Biochemist: The target is a gammaproteobacterial FMN-dependent NADH:quinone oxidoreductase. The site combines a helix, an exposed strand and loops rich in charged and polar groups. How does a 68-residue minibinder compete with water for such a surface?

The target sequence is: MKLLAIDSSILEDYSVSRQLMGQFLDHWQHVYPESEIIYRDLNVQMVNHLSSELIKAKQKSVEELSPALKSELELSEQLVVEFLSADEIIIAAPMYNFTIPTQLKSWIDRILVAGRTFKYTEQGAIGLAGDKKITIISTRGNHYSNDEVLKAYDFQENYLKTIFNFIGLTQINIIRAEGLHLSESMKIKAIAGAEQEINALFLKAA

The starting binder is: DLEDLLDDEDSEEGRRARRRFIRRSKRYLRRNRIRIADGIPDRAVLRFGRMILRQARRNGVDIEDFLA

Here is the predicted structure of the unmutated complex.
């Protein structure tokens, strides 16, 4: 069994999403001690923005590629292969300005690839990512899920669900911690609630 | 405190502690079948090791025993 674990917070030591990732991985290792884990920290191992040169580079021979473009194509291939090879995926995604971190968006731009993770048909797009379970650790400063007005502003969870559904992932679990900036007591309660949800995921597996 | 030493980027003691911590974190990665993507850059190993250290502390595990 192989897990792909992705952190995307720009915060290092004070990130709730990173804290919850650590708890998830601790549980995972207890339940699946023989599994392989691929860990990718997008704030350290950054993925460059998609560019017109990178898109066009796929049409070129190896001799036409600068060393930099060759490295970018190799990274793109590596990202797609490691994503497709995983049986489960865990993504830690804090909300920044109503949406996902830019580093996570750059990663998404490399894994949504026609002919690899999806394909077009006359009936629309079909996902090719296979049967994978994905867990999203969703963290946010305000409350968005229990307020009808604020739900309309959640371009973080809705975007992630949309793109993963688009590539064929239907088993999407969301572990949410919200209200983190409203008060210390709300932060403590939100973290504790998310920790209980993580624990429940692994009790089901026992 | 180990994390205070890891944050001391300018002292020789802090640099020594960081190197040892990275080395032990790499051992932990190998033992637990964890592969850091795109090689093993020391900064990524350091950040991962600190995440695991903090989780061990929440579980009541002695830091030195955890990384030994």

Structural biologist: It pairs a strand with target Ile37 and Tyr39, and lays its third helix across the neighbouring helix and loops. Every structure and binding effect here is computed from a prediction of the interface, not measured. Each design edits the template, meaning the best design so far.

Biochemist: What does F48S do?

Structural biologist: It is predicted to be very harmful. Binder Phe48, in helix 3, rests against target Tyr39, and with serine the binder has no reliable placement. A small hydroxyl side chain probably cannot replace the ring's nonpolar surface.

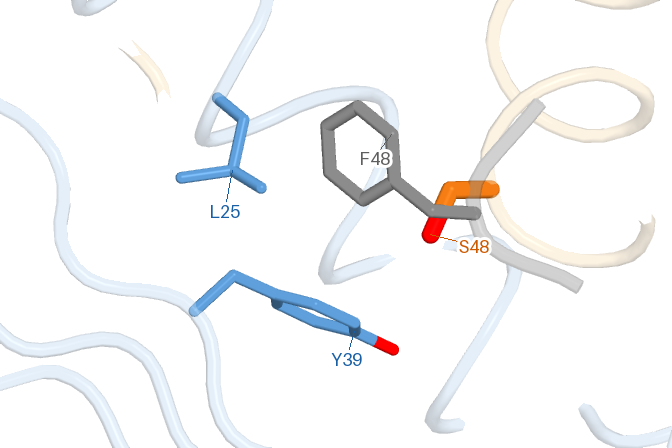
F48S beside target Leu25 and Tyr39, with the old side chain gray, the new one orange and target residues blue. Each close-up shows one of several predicted models, with close polar atoms joined by dashes; the text counts only contacts that most of the models share.

Biochemist: And D7N, I22L and S25A together?

Structural biologist: They are expected to reduce affinity. Binder Asp7, in helix 1, lies near the like-charged target Asp13, while the two helix 2 positions make no lasting contact. Removing that repulsion sounds sensible, but the new pose is too uncertain to explain the loss.

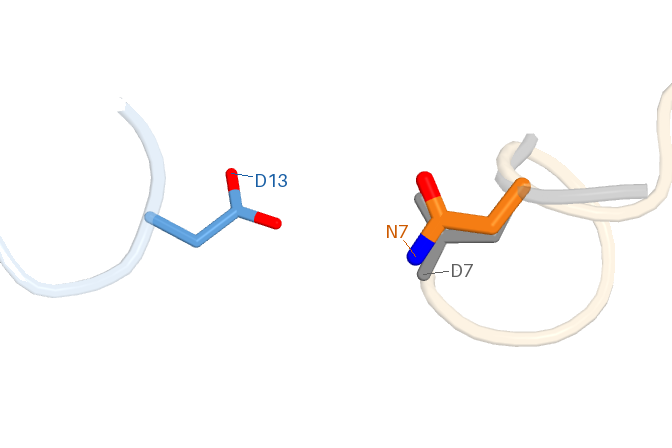
D7N with target Asp13.

Biochemist: How does Q55T fare?

Structural biologist: It is predicted to be highly advantageous, and becomes the template. In helix 3, threonine keeps glutamine's packing against target Gly22, Gln23 and Asp26, but drops a hydrogen bond to the Gln23 backbone. Binder Arg58 moves from target Gln19 into a salt bridge with target Glu195, which may contribute.

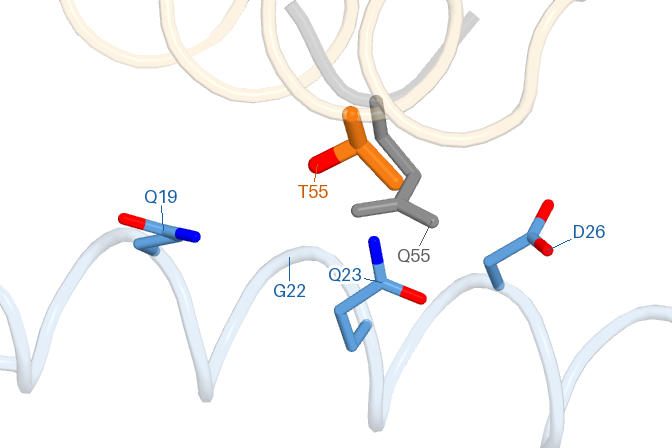
Q55T with target Gln19, Gly22, Gln23 and Asp26.

Biochemist: What about D38G?

Structural biologist: This is expected to enhance affinity, and is carried forward. The binder loop gives up a salt bridge to target Arg40 and a hydrogen bond to target Gln78. Instead, Gly38 and its neighbour Gly39 form backbone hydrogen bonds to target Gln45, perhaps helped by glycine's flexibility.

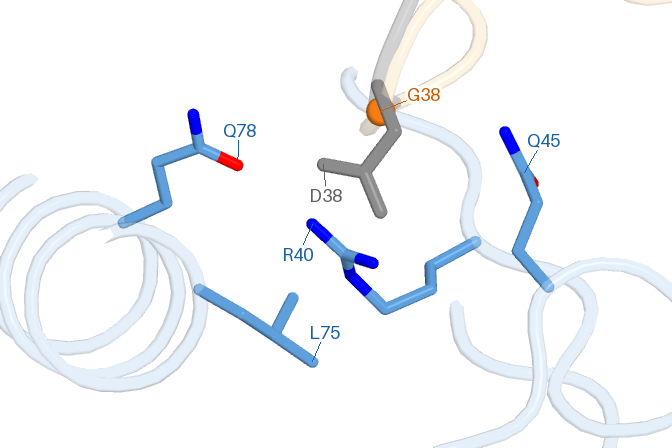
D38G with target Arg40, Gln45, Leu75 and Gln78.

Biochemist: And I40E, F66K and L67F?

Structural biologist: The set is predicted to be helpful, so all three join the template. In helix 4, Lys66 forms a salt bridge with target Asp26, where phenylalanine had no steady partner. Binder positions 40, in a loop, and 67 make no persistent contact before or after. This design alone cannot apportion credit.

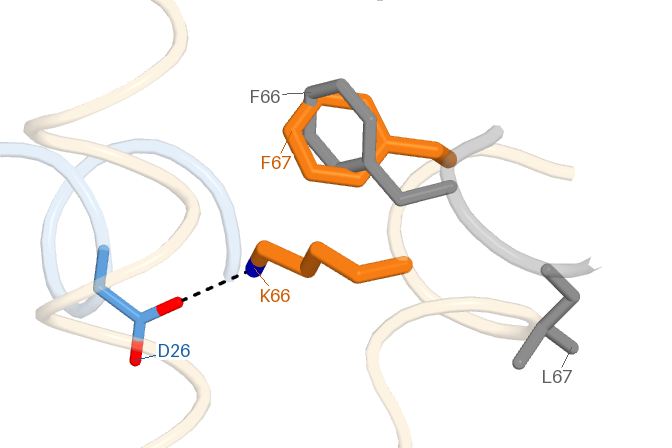
F66K and L67F with target Asp26, the old binder laid onto the new pose.

Biochemist: What happens with R35M, A37K and R54Q?

Structural biologist: Together they are predicted to be damaging. The binder's strand pairing survives at Met35 and Lys37, and the lysine trades alanine's contact with target Arg40 for target Ile38, Gln78 and Glu82. In helix 3, Gln54 only grazes target Asp13. Losing arginine's salt bridge there is one plausible cost.

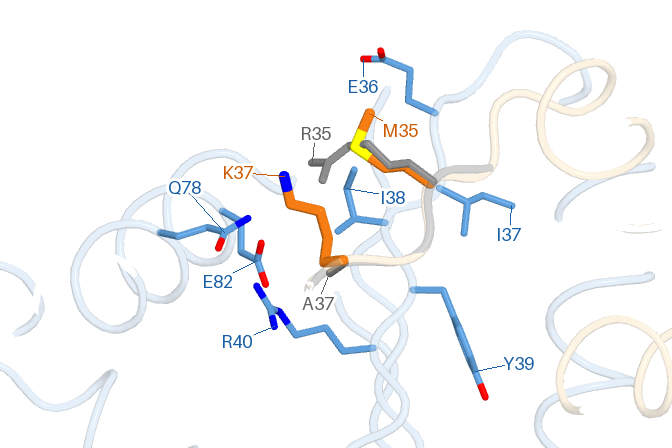
A37K and R35M with target Glu36 through Arg40, Gln78 and Glu82.

Biochemist: What about K66F alone?

Structural biologist: That reversal is predicted to be harmless, though the template keeps lysine. The salt bridge to target Asp26 disappears, so it seems dispensable. The earlier gain may owe something to I40E or L67F, although their contacts don't show how.

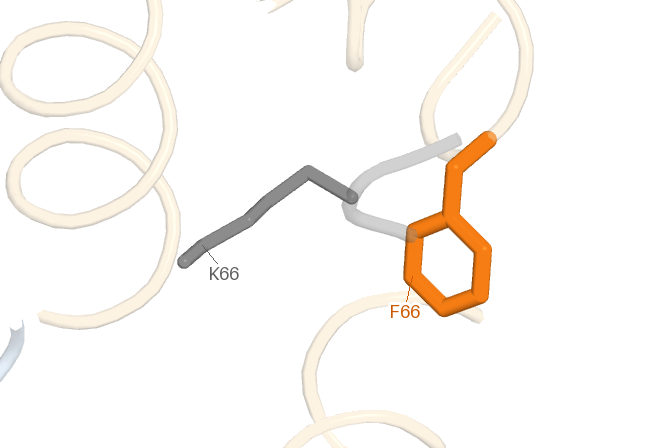
K66F, the old binder laid onto the new pose, with no target residue near enough to draw.

Biochemist: And R47N, L53M and D65E?

Structural biologist: Expected affinity stays about level, and the template stands. Binder Arg47, in helix 3, bridges target Glu12 and Asp41 but sits near the positive target Arg18. Asparagine hydrogen-bonds to Glu12, while binder Arg43 and Arg50 gain salt bridges to target Glu12 and Asp13, possibly compensating. The other two edits make no steady contact.

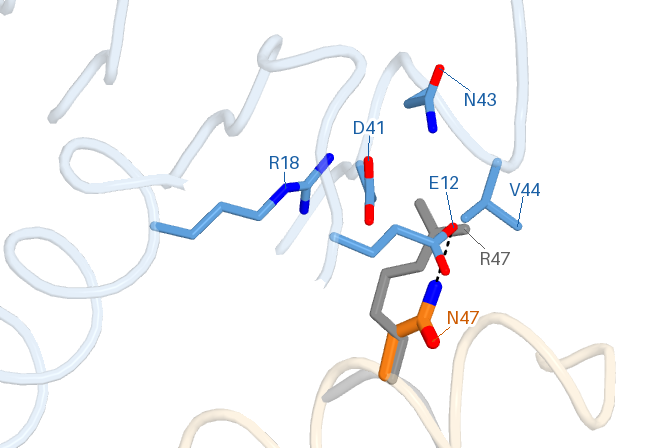
R47N with target Glu12, Arg18, Asp41 and Val44.

Biochemist: How about A44V, T55Q and K66F?

Structural biologist: This design is predicted to be harmful. In helix 3, Val44 touches target Tyr39, Val44 and Gln45, far more than alanine does. Gln55 keeps threonine's partners, but the binder's salt bridges to target Glu195 and Asp26 go. Valine may crowd the interface, though its effect is not isolated.

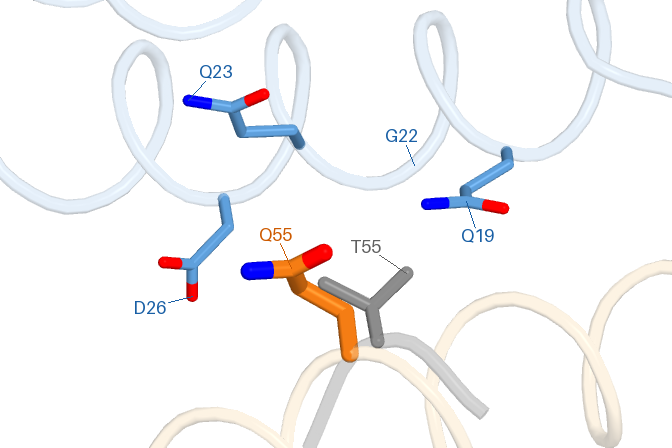
T55Q with target Gln19, Gly22, Gln23 and Asp26.

Biochemist: And D7N, G38D and T55Q?

Structural biologist: The combination is expected to reduce affinity. Binder position 7 has no regular partner either way. Asp38 exchanges target Gln45 for Arg40 and Gln78, and Gln55 regains its bond to the target Gln23 backbone. Binder Asn59 loses its own bond to Gln23, and Arg58 shifts toward target Gln19. No single edit can be blamed.

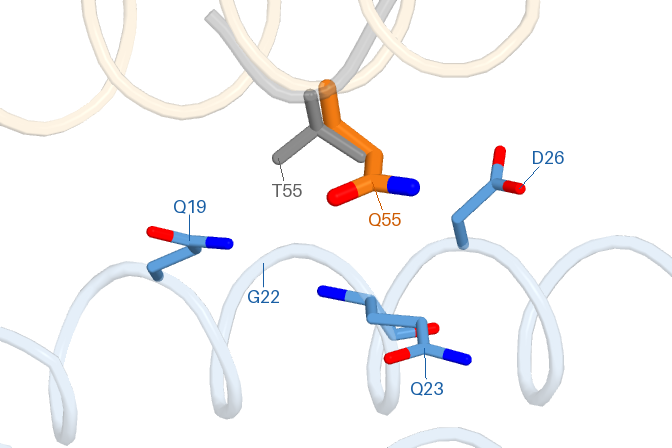
T55Q beside target Gln19, Gly22, Gln23 and Asp26.

Biochemist: What does G38D do by itself?

Structural biologist: It is predicted to be tolerated, with no gain, so glycine stays. Aspartate again swaps the bond to target Gln45 for bonds to target Arg40 and Gln78. The two arrangements look comparable here, suggesting that glycine's earlier advantage depends on the surrounding sequence.

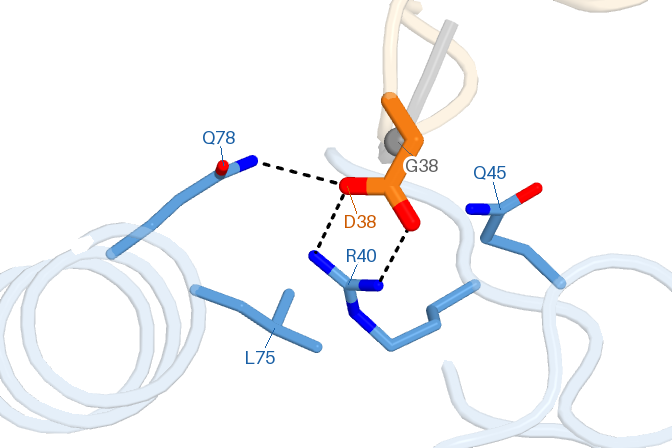
G38D with target Arg40, Gln45, Leu75 and Gln78.

Biochemist: What of A37Y, F48W and R54M?

Structural biologist: They are predicted to be severely damaging. Binder Tyr37 adds contacts with target Gln78 and Glu82. However, Trp48 keeps target Tyr39 while losing Leu25, which phenylalanine touches in this template, and Met54 cannot form the salt bridge to target Asp13. Poorly fitting rings and lost charge could both contribute.

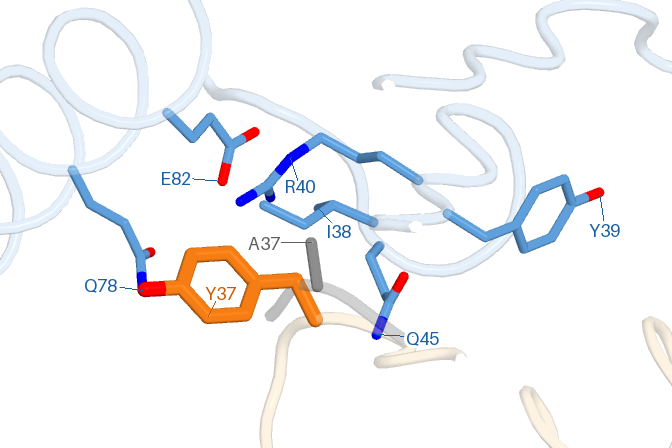
A37Y with target Tyr39, Arg40, Gln78 and Glu82.

Biochemist: And T55F?

Structural biologist: Phenylalanine is expected to reduce affinity. It meets the same target residues as threonine, but binder Asn59 loses its hydrogen bonds to target Gln23 and Asp26. The rigid ring may hold the helices apart.

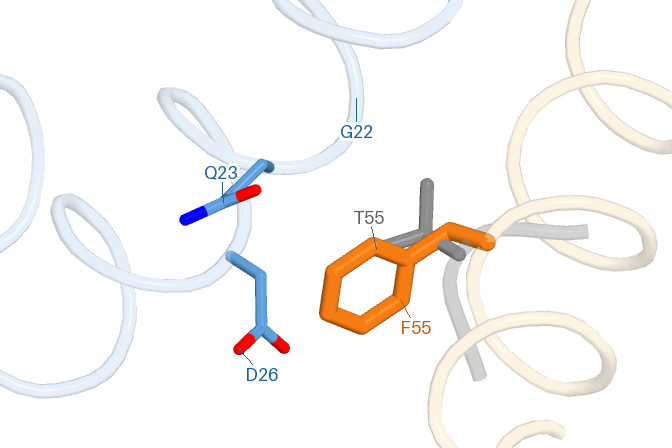
T55F with target Gly22, Gln23 and Asp26.

Biochemist: How does M51Y fare?

Structural biologist: It is predicted to be very harmful. Binder Met51, in helix 3, nestles against target Met21, Gly22 and Tyr39. Tyrosine keeps these and adds hydrogen bonds to target Asp7 and the target Arg18 backbone, so its contacts don't explain the loss. Perhaps flexible methionine fits where a ring and a buried hydroxyl are costly.

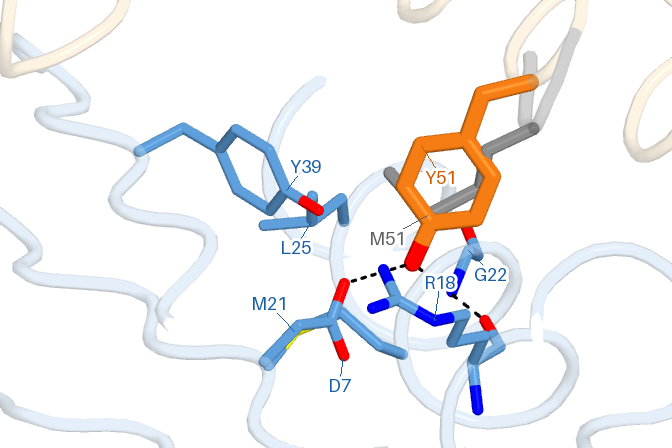
M51Y with target Asp7, Arg18, Met21, Gly22 and Tyr39.

Biochemist: What about T55Q alone?

Structural biologist: It is predicted to be roughly neutral, and threonine stays. Glutamine keeps the packing and hydrogen-bonds to target Asp26 as binder Asn59 loses that bond, possibly an even trade. Binder Arg58 stops packing against target Glu195 but retains the salt bridge. Threonine's large early advantage does not recur in this template.

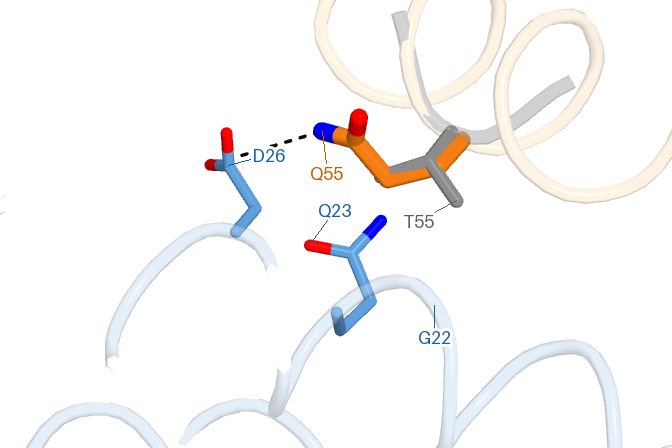
T55Q with target Gly22, Gln23 and Asp26.

Biochemist: And T55N?

Structural biologist: That edit is predicted to be damaging. Asparagine hydrogen-bonds to target Gln23, but both it and binder Asn59 lose contact with target Asp26. Smallness alone seems insufficient: asparagine may lack both threonine's branched shape and glutamine's reach.

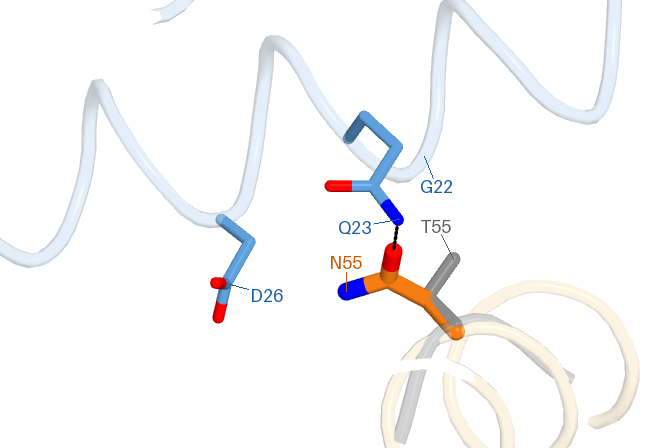
T55N with target Gly22, Gln23 and Asp26.

Biochemist: What does R33K do?

Structural biologist: It is predicted to be harmless but no better, so arginine stays. In the loop before the binder's strand, Arg33 lies against target Glu34 and Ser35 and bonds to the Glu34 backbone. Lysine substitutes a salt bridge to Glu34. Both keep the backbone pairing with target Ile37, which may matter more.

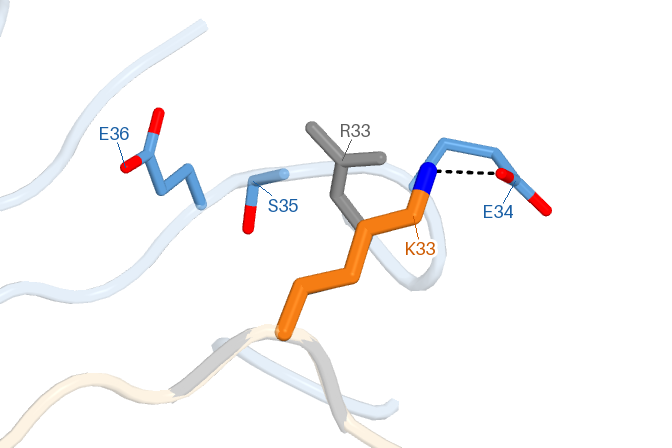
R33K with target Glu34, Ser35 and Glu36.

Biochemist: Which design is best overall?

Structural biologist: The one carrying Q55T, D38G, I40E, F66K and L67F. Its interface is confidently predicted, and its expected affinity is far above the starting binder's.

Its sequence is: DLEDLLDDEDSEEGRRARRRFIRRSKRYLRRNRIRIAGGEPDRAVLRFGRMILRTARRNGVDIEDKFA

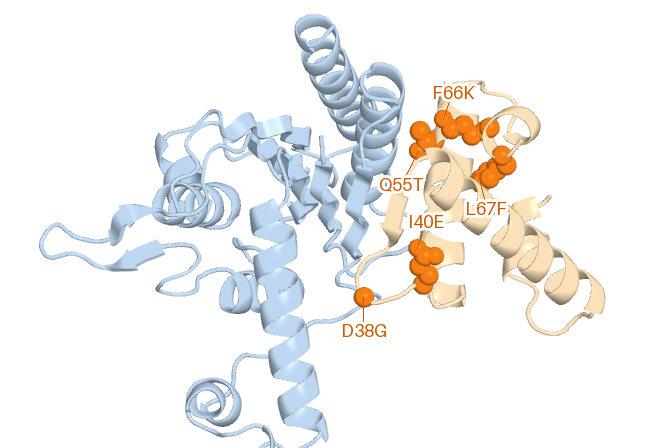
The final complex, with the target pale blue, the binder pale orange and side chains that differ from the start as orange spheres.

Biochemist: So what does this target want from a binder?

Structural biologist: The predictions favor backbone pairing from binder positions 33, 35 and 37 to target Ile37 and Tyr39, beside a nonpolar core of binder Phe48 and Met51. At binder position 55 they favor threonine, with glutamine acceptable in some contexts, and Asn59 nearby to bond to the target helix. Glycine or aspartate suits binder position 38.

Around that core, binder Arg54 and Arg58 meet target Asp13 and Glu195, though neither is tested alone, while the charges at binder positions 47 and 66 appear replaceable. The predictions disfavor serine at 48, tyrosine at 51, phenylalanine or asparagine at 55, and combinations that enlarge Ala37 while removing Arg54. Above all, they favor preserving the core's fit over adding contacts with bulkier side chains.